# Changing a minibinder against UPF0311 protein GCU56_00640

How can a small helical binder grip a site made largely of loops and strands, where nonpolar prolines and valines lie beside charged aspartates? That is the problem posed by the bacterial UPF0311 protein GCU56_00640. All structures and binding effects here are computed, not measured.

Target sequence: MGRRCPARPGAGCELPGRELSGGRAGSLGPAGAPGGPVTVAPPPLTHVLHLEVTVDPPIEIGPTPAGQRRVIPITGGTVSGLLTGRVLPGGADFQVVRTETETVAEARYVLESDEGETVYVENLGLRTGSAEDIARLRQDLPVDPARIYFRSTPRFETTAPRLAALTSHVFVGSGVRHPAGVVFDFFQVG

Starting binder: MSEADRERIERFVAGLRPYLTDEQYQEALRLIEEHRDDSFGEAWGAVKRYLKEQVPEEVSKLFLA

The two are predicted to dock like this:
């Protein structure tokens, strides 16, 4: 315990933040203890994985009560960061285009490290943008990624001891879609 | 790859036309043709690698990441 805790009754340790750095957008900003600050500081994000996932063209099921169903086969790719290796073929992204501005993605696949360790991935994402920009993506036209919201909450399963953090933490992802693939960056929350 | 797959890559390359010289554009088209009997992902991979080397870094980060 290297913290300077005030002597508060009943508190084993006072939160370190009297005050967060000013100037950051968002919900940060307690000023000491009183007056409505958040109880817990926003968790930091730490980059852990970069993925370049290759895919085949979508298999279009078409309009259903759930929206326009499509399935995008995953054919391979690369991963780097906490592990280095490849995306195994055989997975897929199970998408529903719910509206002209909104697509839900559910990708499932396996990563394999150069050492042969395996990680099962379930990457649940939401992609939103203007109808025009979404239509451009579906036509494989370039779209500025800043105009597209594409974020996800990946989950992982693995028995590899050196990758145990993947099973014990929460993650978010940021993605960019291209004609033959998707680039994702995954971040550990906290 | 299928003719529809080829057209998808061609449309993307055409969308980057303002950032390419005539020679770079024609080379991208040649790479698509060279990979006509390969998978869609292999053809796109080859084109993507070439284009990343040709366009300004900011364009690459926006469209080819």
């Amino acid at each position: 315990m290297g913290r300077r805790c005030p002597a508060r009754p009943g508190a084993g340790c006072e939160l370190p933040g009297r005050e967060l750095s000013g100037g950051r957008a968002g919900s940060l900003g307690p000023a000491g203890a009183p007056g409505g600050p958040v109880t817990v500081a926003p968790p930091p994000l730490t980059h852990v994985l970069h993925l370049e996932v290759t895919v085949d063209p979508p298999i279009e099921i078409g309009p259903t009560p759930a929206g326009q169903r499509r399935v995008i086969p995953i054919t391979g790719g690369t991963v780097s960061g906490l592990l280095t290796g490849r995306v195994l073929p055989g997975g897929a992204d199970f998408q529903v285009v719910r509206t002209e501005t909104e697509t839900v993605a559910e990708a499932r696949y396996v990563l394999e490290s150069d050492e042969g360790e395996t990680v099962y991935v379930e990457n649940l994402g939401l992609r939103t943008g203007s109808a025009e920009d979404i239509a451009r993506l579906r036509q494989d036209l370039p779209v500025d990624p800043a105009r597209i919201y594409f974020r996800s909450t990946p989950r992982f399963e693995t028995t590899a001891p050196r990758l145990a953090a993947l099973t014990s933490h929460v993650f978010v992802g940021s993605g960019v879609r291209h004609p033959a693939g998707v680039v994702f960056d995954f971040f550990q929350v906290g | 790859m299928s003719e529809a797959d080829r057209e998808r890559i061609e449309r993307f390359v055409a969308g980057l036309r303002p950032y390419l010289t005539d020679e770079q554009y024609q080379e991208a088209l040649r790479l698509i043709e060279e990979h006509r009997d390969d998978s869609f992902g292999e053809a796109w991979g080859a084109v993507k690698r070439y284009l990343k080397e040709q366009v300004p870094e900011e364009v690459s980060k926006l469209f080819l990441a």

## p.Ala4Glu + p.Asp5Met + p.Gly45Lys

The starting binder has no reliable placement on the target. What follows from changing its Ala4 and Asp5 in helix 1 and Gly45 in helix 3?

Predicted affinity rises sharply, and all three changes carry forward. Glu4 rests against target Pro57 and Met5 against Asp56 and Pro57, while Lys45 makes no lasting contact. Replacing an acid beside target Asp56 may relieve repulsion, though no change is tested alone.

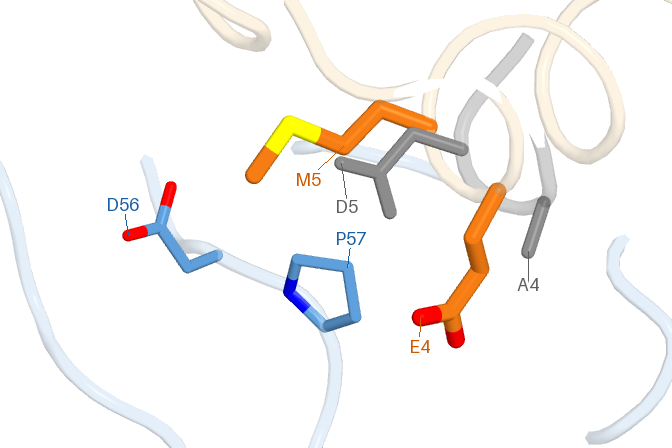
Binder changes p.Ala4Glu + p.Asp5Met, old side chains gray and new orange, with target Asp56 and Pro57 in blue. Each close-up shows one of several predicted models, with close polar atoms joined by dashes; the discussion ignores those that don't recur across predictions.

## p.Leu16Phe + p.Phe40Ala + p.Trp44Tyr + p.Phe63Tyr

Binder Leu16 touches target Pro142; Phe40 meets Asp56, Pro57, Pro179 and Ala180; Trp44 covers His178 to Ala180; and Phe63 covers Pro142 to Asp144. What if all four change?

The mutant ranks lower and is dropped. Phe16, Tyr44 and Tyr63 keep the same partners, but Ala40 only grazes target Ala180. Binder Phe12 loses its backbone hydrogen bond to target Asp140, and binder Arg8 nears the like-charged target Arg177, suggesting that helix 1 sits less well.

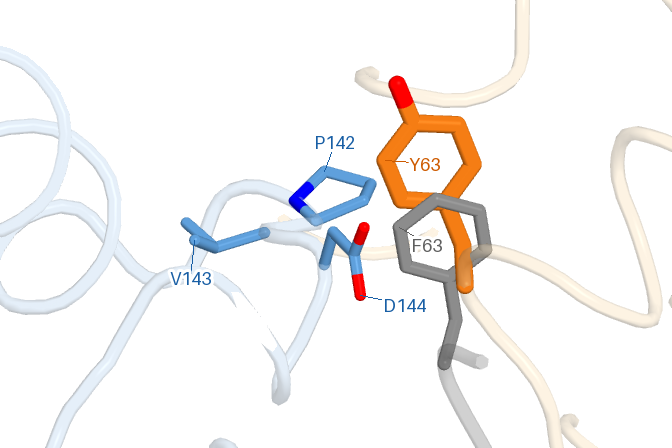
Binder p.Phe63Tyr with target Pro142, Val143 and Asp144.

## p.Gly15Lys

Binder Gly15, in helix 1, brushes target Leu141 and Pro142. How does lysine fare there?

It is predicted to be severely damaging and is discarded. No dependable bound arrangement remains, probably because the helix lies too close to the target loop for a long side chain.

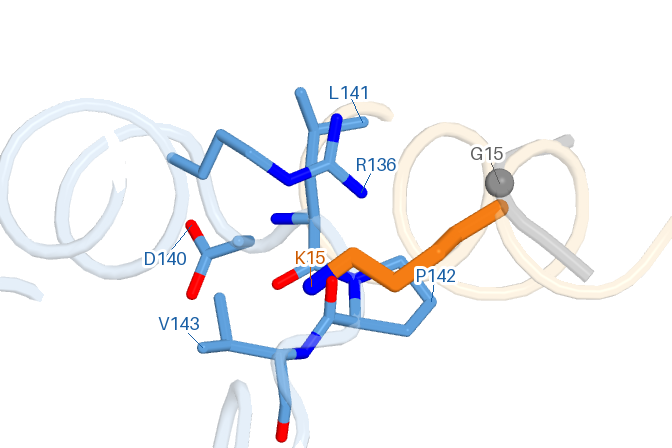
Binder p.Gly15Lys overlaid on the earlier pose, with target Leu141 and Pro142.

## p.Leu62Lys

In helix 4, binder Leu62 skims target Val143, Asp144 and Pro145. What does lysine do here?

The change is predicted to be beneficial and is kept. Lys62 lies against target Asp144 and forms a salt bridge, so its charge plausibly suits this acidic neighbour better than leucine does. Binder Ala65 also gains a backbone hydrogen bond to target His178.

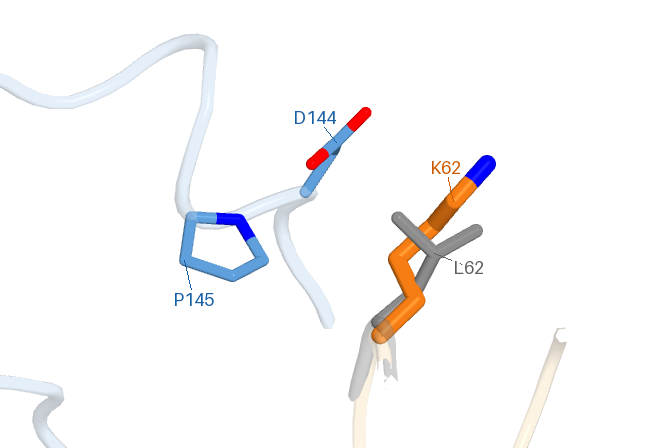
Binder p.Leu62Lys with target Asp144 and Pro145.

## p.Arg8Lys + p.Trp44Tyr + p.Phe63Tyr + p.Ala65Gln

Binder Arg8 touches target Pro57 and pairs with Asp140, Trp44 and Phe63 cover the target's Pro179 and Pro142 loops, and Ala65 bonds to target His178. What comes of replacing them together?

This mutant ranks higher and becomes the best design so far. Lys8 and both tyrosines preserve their predecessors' contacts, while Gln65 only brushes target Pro145, Val176 and Val183. Binder Phe12 and Phe40 lose some packing, so the contacts do not explain the gain.

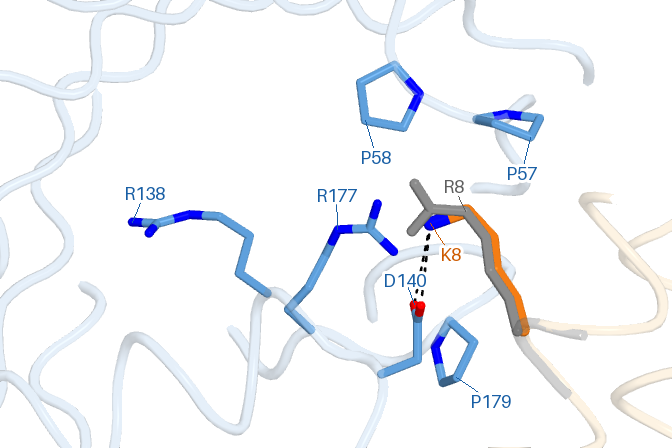
Binder p.Arg8Lys with target Pro57, Asp140 and Arg177.

## p.Leu31Ile + p.Phe40Ala + p.Glu57Asp

Binder Phe40 now sits against target Pro57, Pro179 and Ala180, whereas binder Leu31 and Glu57 have no stable target partner. Does changing these three matter?

The set is predicted to be neutral and is not adopted. Ala40 reaches only target Ala180, and the other two remain out of contact. Binder Met5 newly touches Ala180, perhaps offsetting the missing ring.

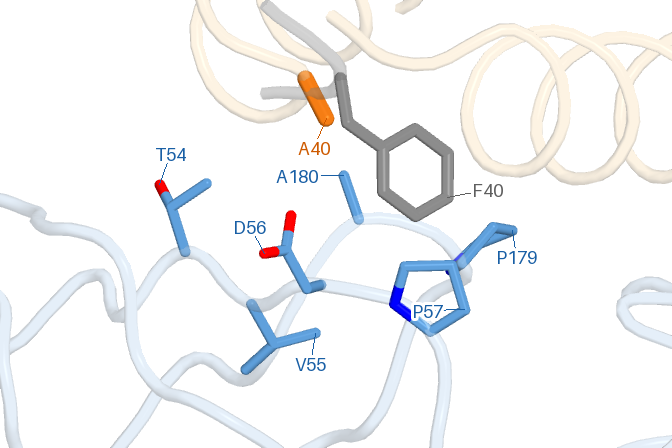
Binder p.Phe40Ala with target Thr54, Pro57, Pro179 and Ala180.

## p.Phe40Ala

What if the only change removes binder Phe40's ring from target Pro57, Pro179 and Ala180?

It is predicted to be tolerated, ranking about the same, and Phe40 stays. Ala40 scarcely reaches target Ala180, and binder Lys8 leaves target Pro57, but Met5 again picks up Ala180. The ring appears dispensable in this background.

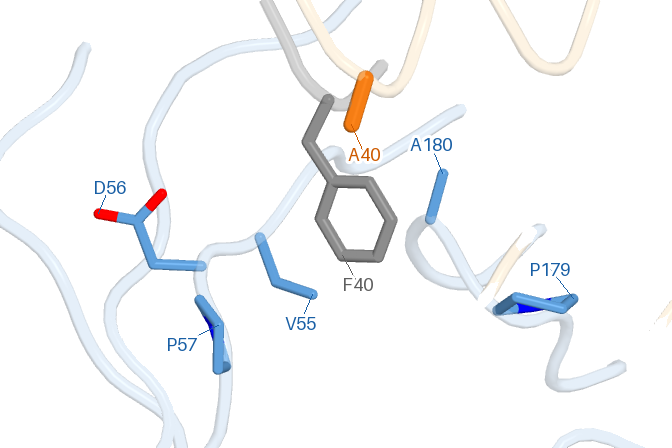
Binder p.Phe40Ala with target Pro57, Pro179 and Ala180.

## p.Arg6Lys + p.Lys8Arg + p.Gln54Asn + p.Lys62Arg

Binder Lys8 engages target Pro57 and Asp140, Lys62 touches Asp144, and Arg6 and Gln54 lack persistent target contacts. How do four conservative swaps compare?

Predicted affinity falls, so none is retained. Arg8 keeps the same partners and Arg62 forms a salt bridge with target Asp144, leaving the decline unexplained by contacts.

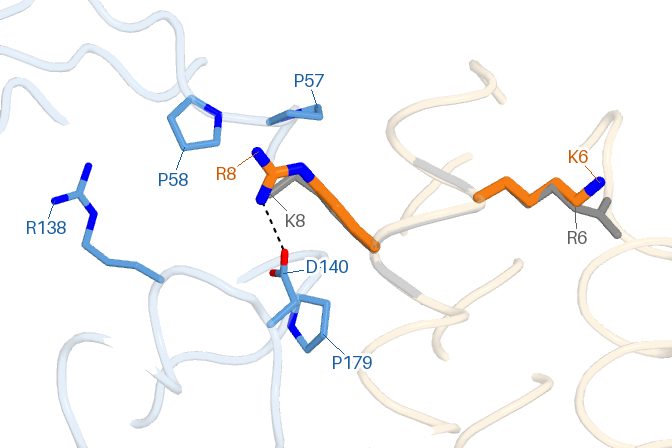
Binder p.Arg6Lys + p.Lys8Arg with target Pro57 and Asp140.

## p.Met5Trp + p.Phe12Met + p.Phe40Tyr + p.Lys62Ile

Binder Phe12 lies against target Pro142 and Pro179 and bonds backbone to backbone with Asp140. Met5 and Phe40 share target Pro57, and Lys62 meets Asp144. What happens when these four binder residues change?

The mutant ranks far lower and is set aside, with no trustworthy placement. Losing the ring between two prolines could contribute, as could tryptophan's bulk or the lost charge.

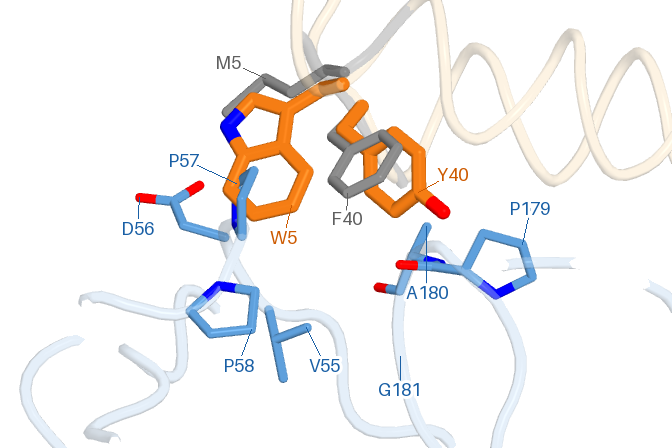
Binder p.Met5Trp + p.Phe40Tyr overlaid on the earlier pose, with target Asp56, Pro57 and Pro179.

## p.Phe40Met + p.Tyr63Asp + p.Gln65Ile

Binder Tyr63 covers target Pro142 to Asp144, Phe40 spans Pro57, Pro179 and Ala180, and Gln65 makes only glancing contacts. How does this trio respond to replacement?

The combination is predicted to be harmful and is rejected. Met40 touches target Asp56 and Ala180, Asp63 shifts to Pro145, and Ile65 holds no contact. Trading an aromatic ring for an acid near target Asp144 is a plausible cause.

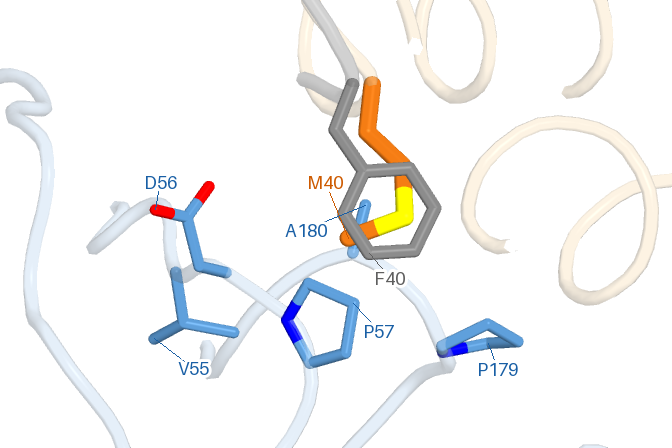
Binder p.Phe40Met with target Asp56, Pro57 and Ala180.

## p.Phe12Leu + p.Phe40Met + p.Gly41His + p.Lys62Asn

Binder Gly41, in helix 3, grazes target Thr54 and Ala180. What if it grows while Phe12 and Phe40 lose their proline-facing rings and Lys62 loses its charge beside target Asp144?

Predicted affinity falls steeply, and the best design so far stands. The binder cannot be placed with confidence; crowding at position 41 or poorer packing at 12 may be responsible.

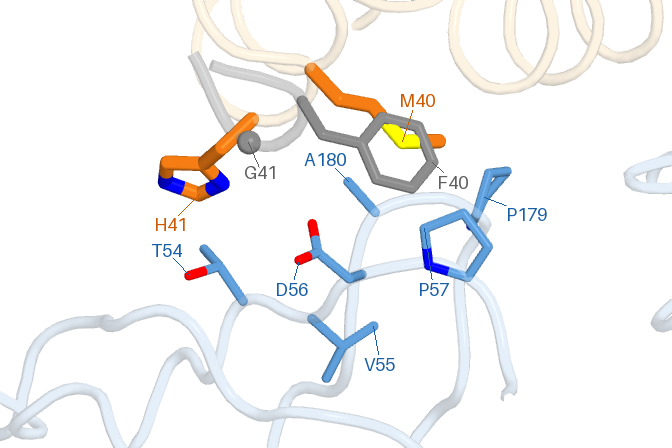
Binder p.Phe40Met + p.Gly41His with target Thr54, Pro57 and Ala180.

## p.Met5Arg + p.Phe12Arg + p.Tyr44Phe + p.Tyr63Thr

Binder Met5 contacts target Pro57, Tyr44 contacts Pro179, Tyr63 contacts Pro142, and Phe12 spans the latter two prolines. What results from exchanging all four binder side chains?

The changes are predicted to be strongly deleterious and go no further. No convincing complex emerges, perhaps because arginine and threonine are poor substitutes for broad nonpolar surfaces against proline.

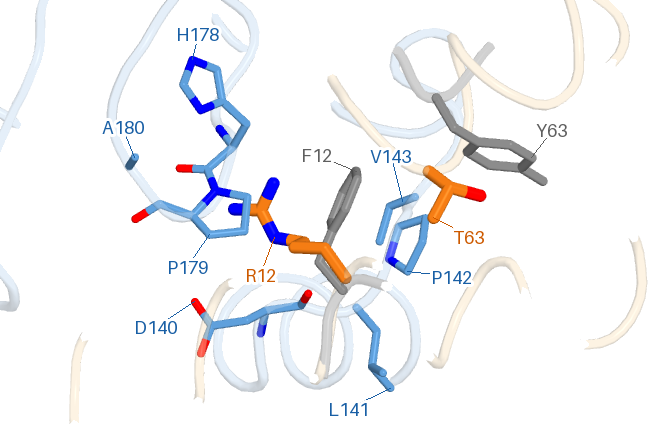
Binder p.Phe12Arg + p.Tyr63Thr overlaid on the earlier pose, with target Pro142, Val143 and Pro179.

## p.Asp37Gly + p.Phe40Ala + p.Lys61Arg

Neither binder Asp37, in a loop, nor Lys61, in helix 4, consistently touches the target. What if they change while Phe40 loses its ring beside target Pro57 and Pro179?

The mutant is predicted to be harmless but no better, and is not kept. Gly37 and Arg61 stay off the interface, Ala40 skims target Ala180, and Tyr44 leaves Pro179. Binder Met5 again reaches Ala180, possibly compensating.

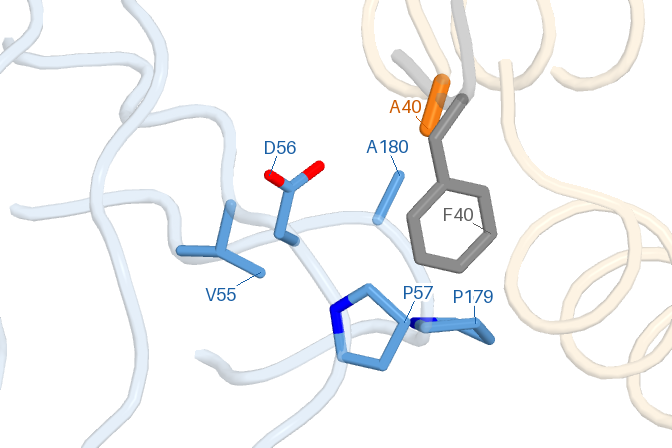
Binder p.Phe40Ala with target Asp56, Pro57, Pro179 and Ala180.

## p.Arg49Ala

Binder Arg49, in helix 3, has no regular target partner. What does trimming it do?

Predicted affinity is essentially unchanged, and arginine stays. Alanine makes no contact either and suits helices, which probably explains the indifference.

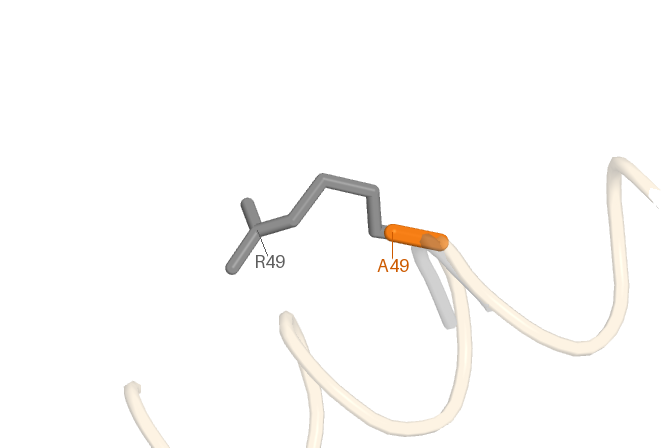
Binder p.Arg49Ala, with no target residue near enough to draw.

## p.Arg11Asp + p.Phe12Asn + p.Gly41Arg

Binder Arg11 pairs with target Asp140 and hydrogen-bonds to the Gln139 backbone. Phe12 spans target Pro142 and Pro179, and Gly41 brushes Thr54 and Ala180. How do their replacements rank?

Far lower: the mutant has no reliable binding mode and is abandoned. Asp11 could repel target Asp140, Asn12 offers little nonpolar surface, and Arg41 may not fit.

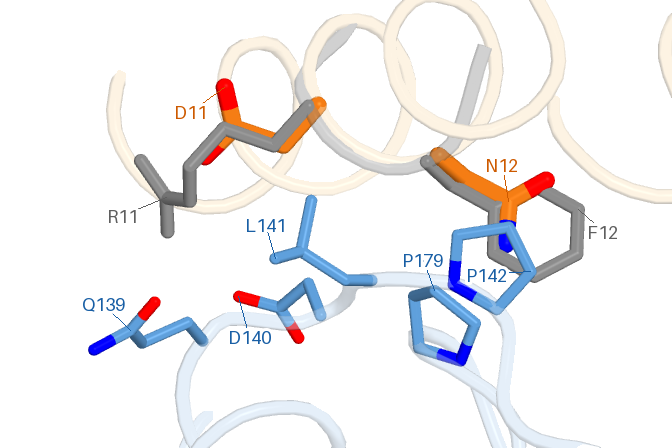
Binder p.Arg11Asp + p.Phe12Asn overlaid on the earlier pose, with target Gln139, Asp140 and Pro142.

## p.Met5Leu + p.Phe12Tyr + p.Leu16Pro + p.Phe40Tyr

Binder Met5 and Phe40 both touch target Pro57, while Phe12 and Leu16 share Pro142. What is the effect of changing both pairs?

It is predicted to be highly damaging, and nothing carries forward. The binder's position becomes uncertain. Proline may distort helix 1, though the other changes could also contribute.

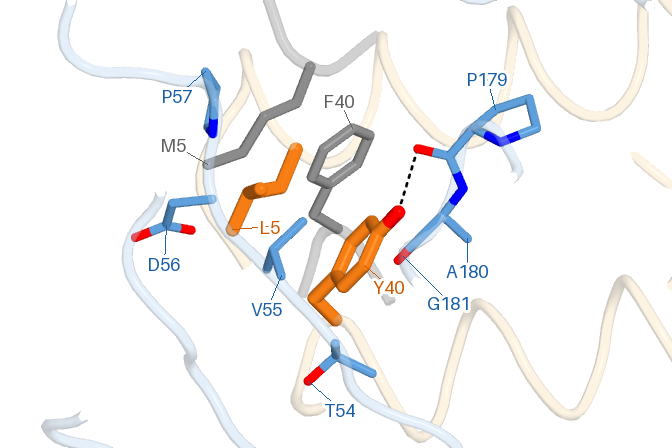
Binder p.Met5Leu + p.Phe40Tyr with target Asp56, Pro57 and Ala180.

## What does this target want from a binder?

The best design overall carries p.Ala4Glu + p.Asp5Met + p.Arg8Lys + p.Trp44Tyr + p.Gly45Lys + p.Leu62Lys + p.Phe63Tyr + p.Ala65Gln. It ranks far higher than the start and has a confidently predicted interface.

Final binder: MSEEMREKIERFVAGLRPYLTDEQYQEALRLIEEHRDDSFGEAYKAVKRYLKEQVPEEVSKKYLQ

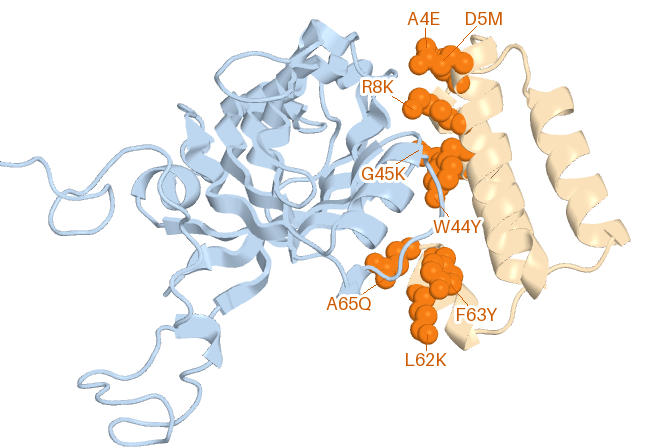
The final complex, target pale blue and binder pale orange, with side chains that differ from the start as orange spheres.

The predictions favor nonpolar or aromatic surfaces against the target's prolines: binder Met5, alongside Glu4, on Pro57; Phe12, Leu16 and Tyr63 on Pro142; and Phe12 and Tyr44 on Pro179. They also favor positive charges beside its acids, with binder Lys8 and Arg11 at Asp140 and Lys62 at Asp144. Binder Phe40 and Arg49 can each become alanine at little predicted cost.

The clearest thing to avoid is lysine in place of binder Gly15. Every mutant that replaces Phe12 or enlarges Gly41 also ranks far lower, though always with other changes present. With the same caveat, the predictions disfavor acids at binder positions 11 and 63, and proline or phenylalanine at 16.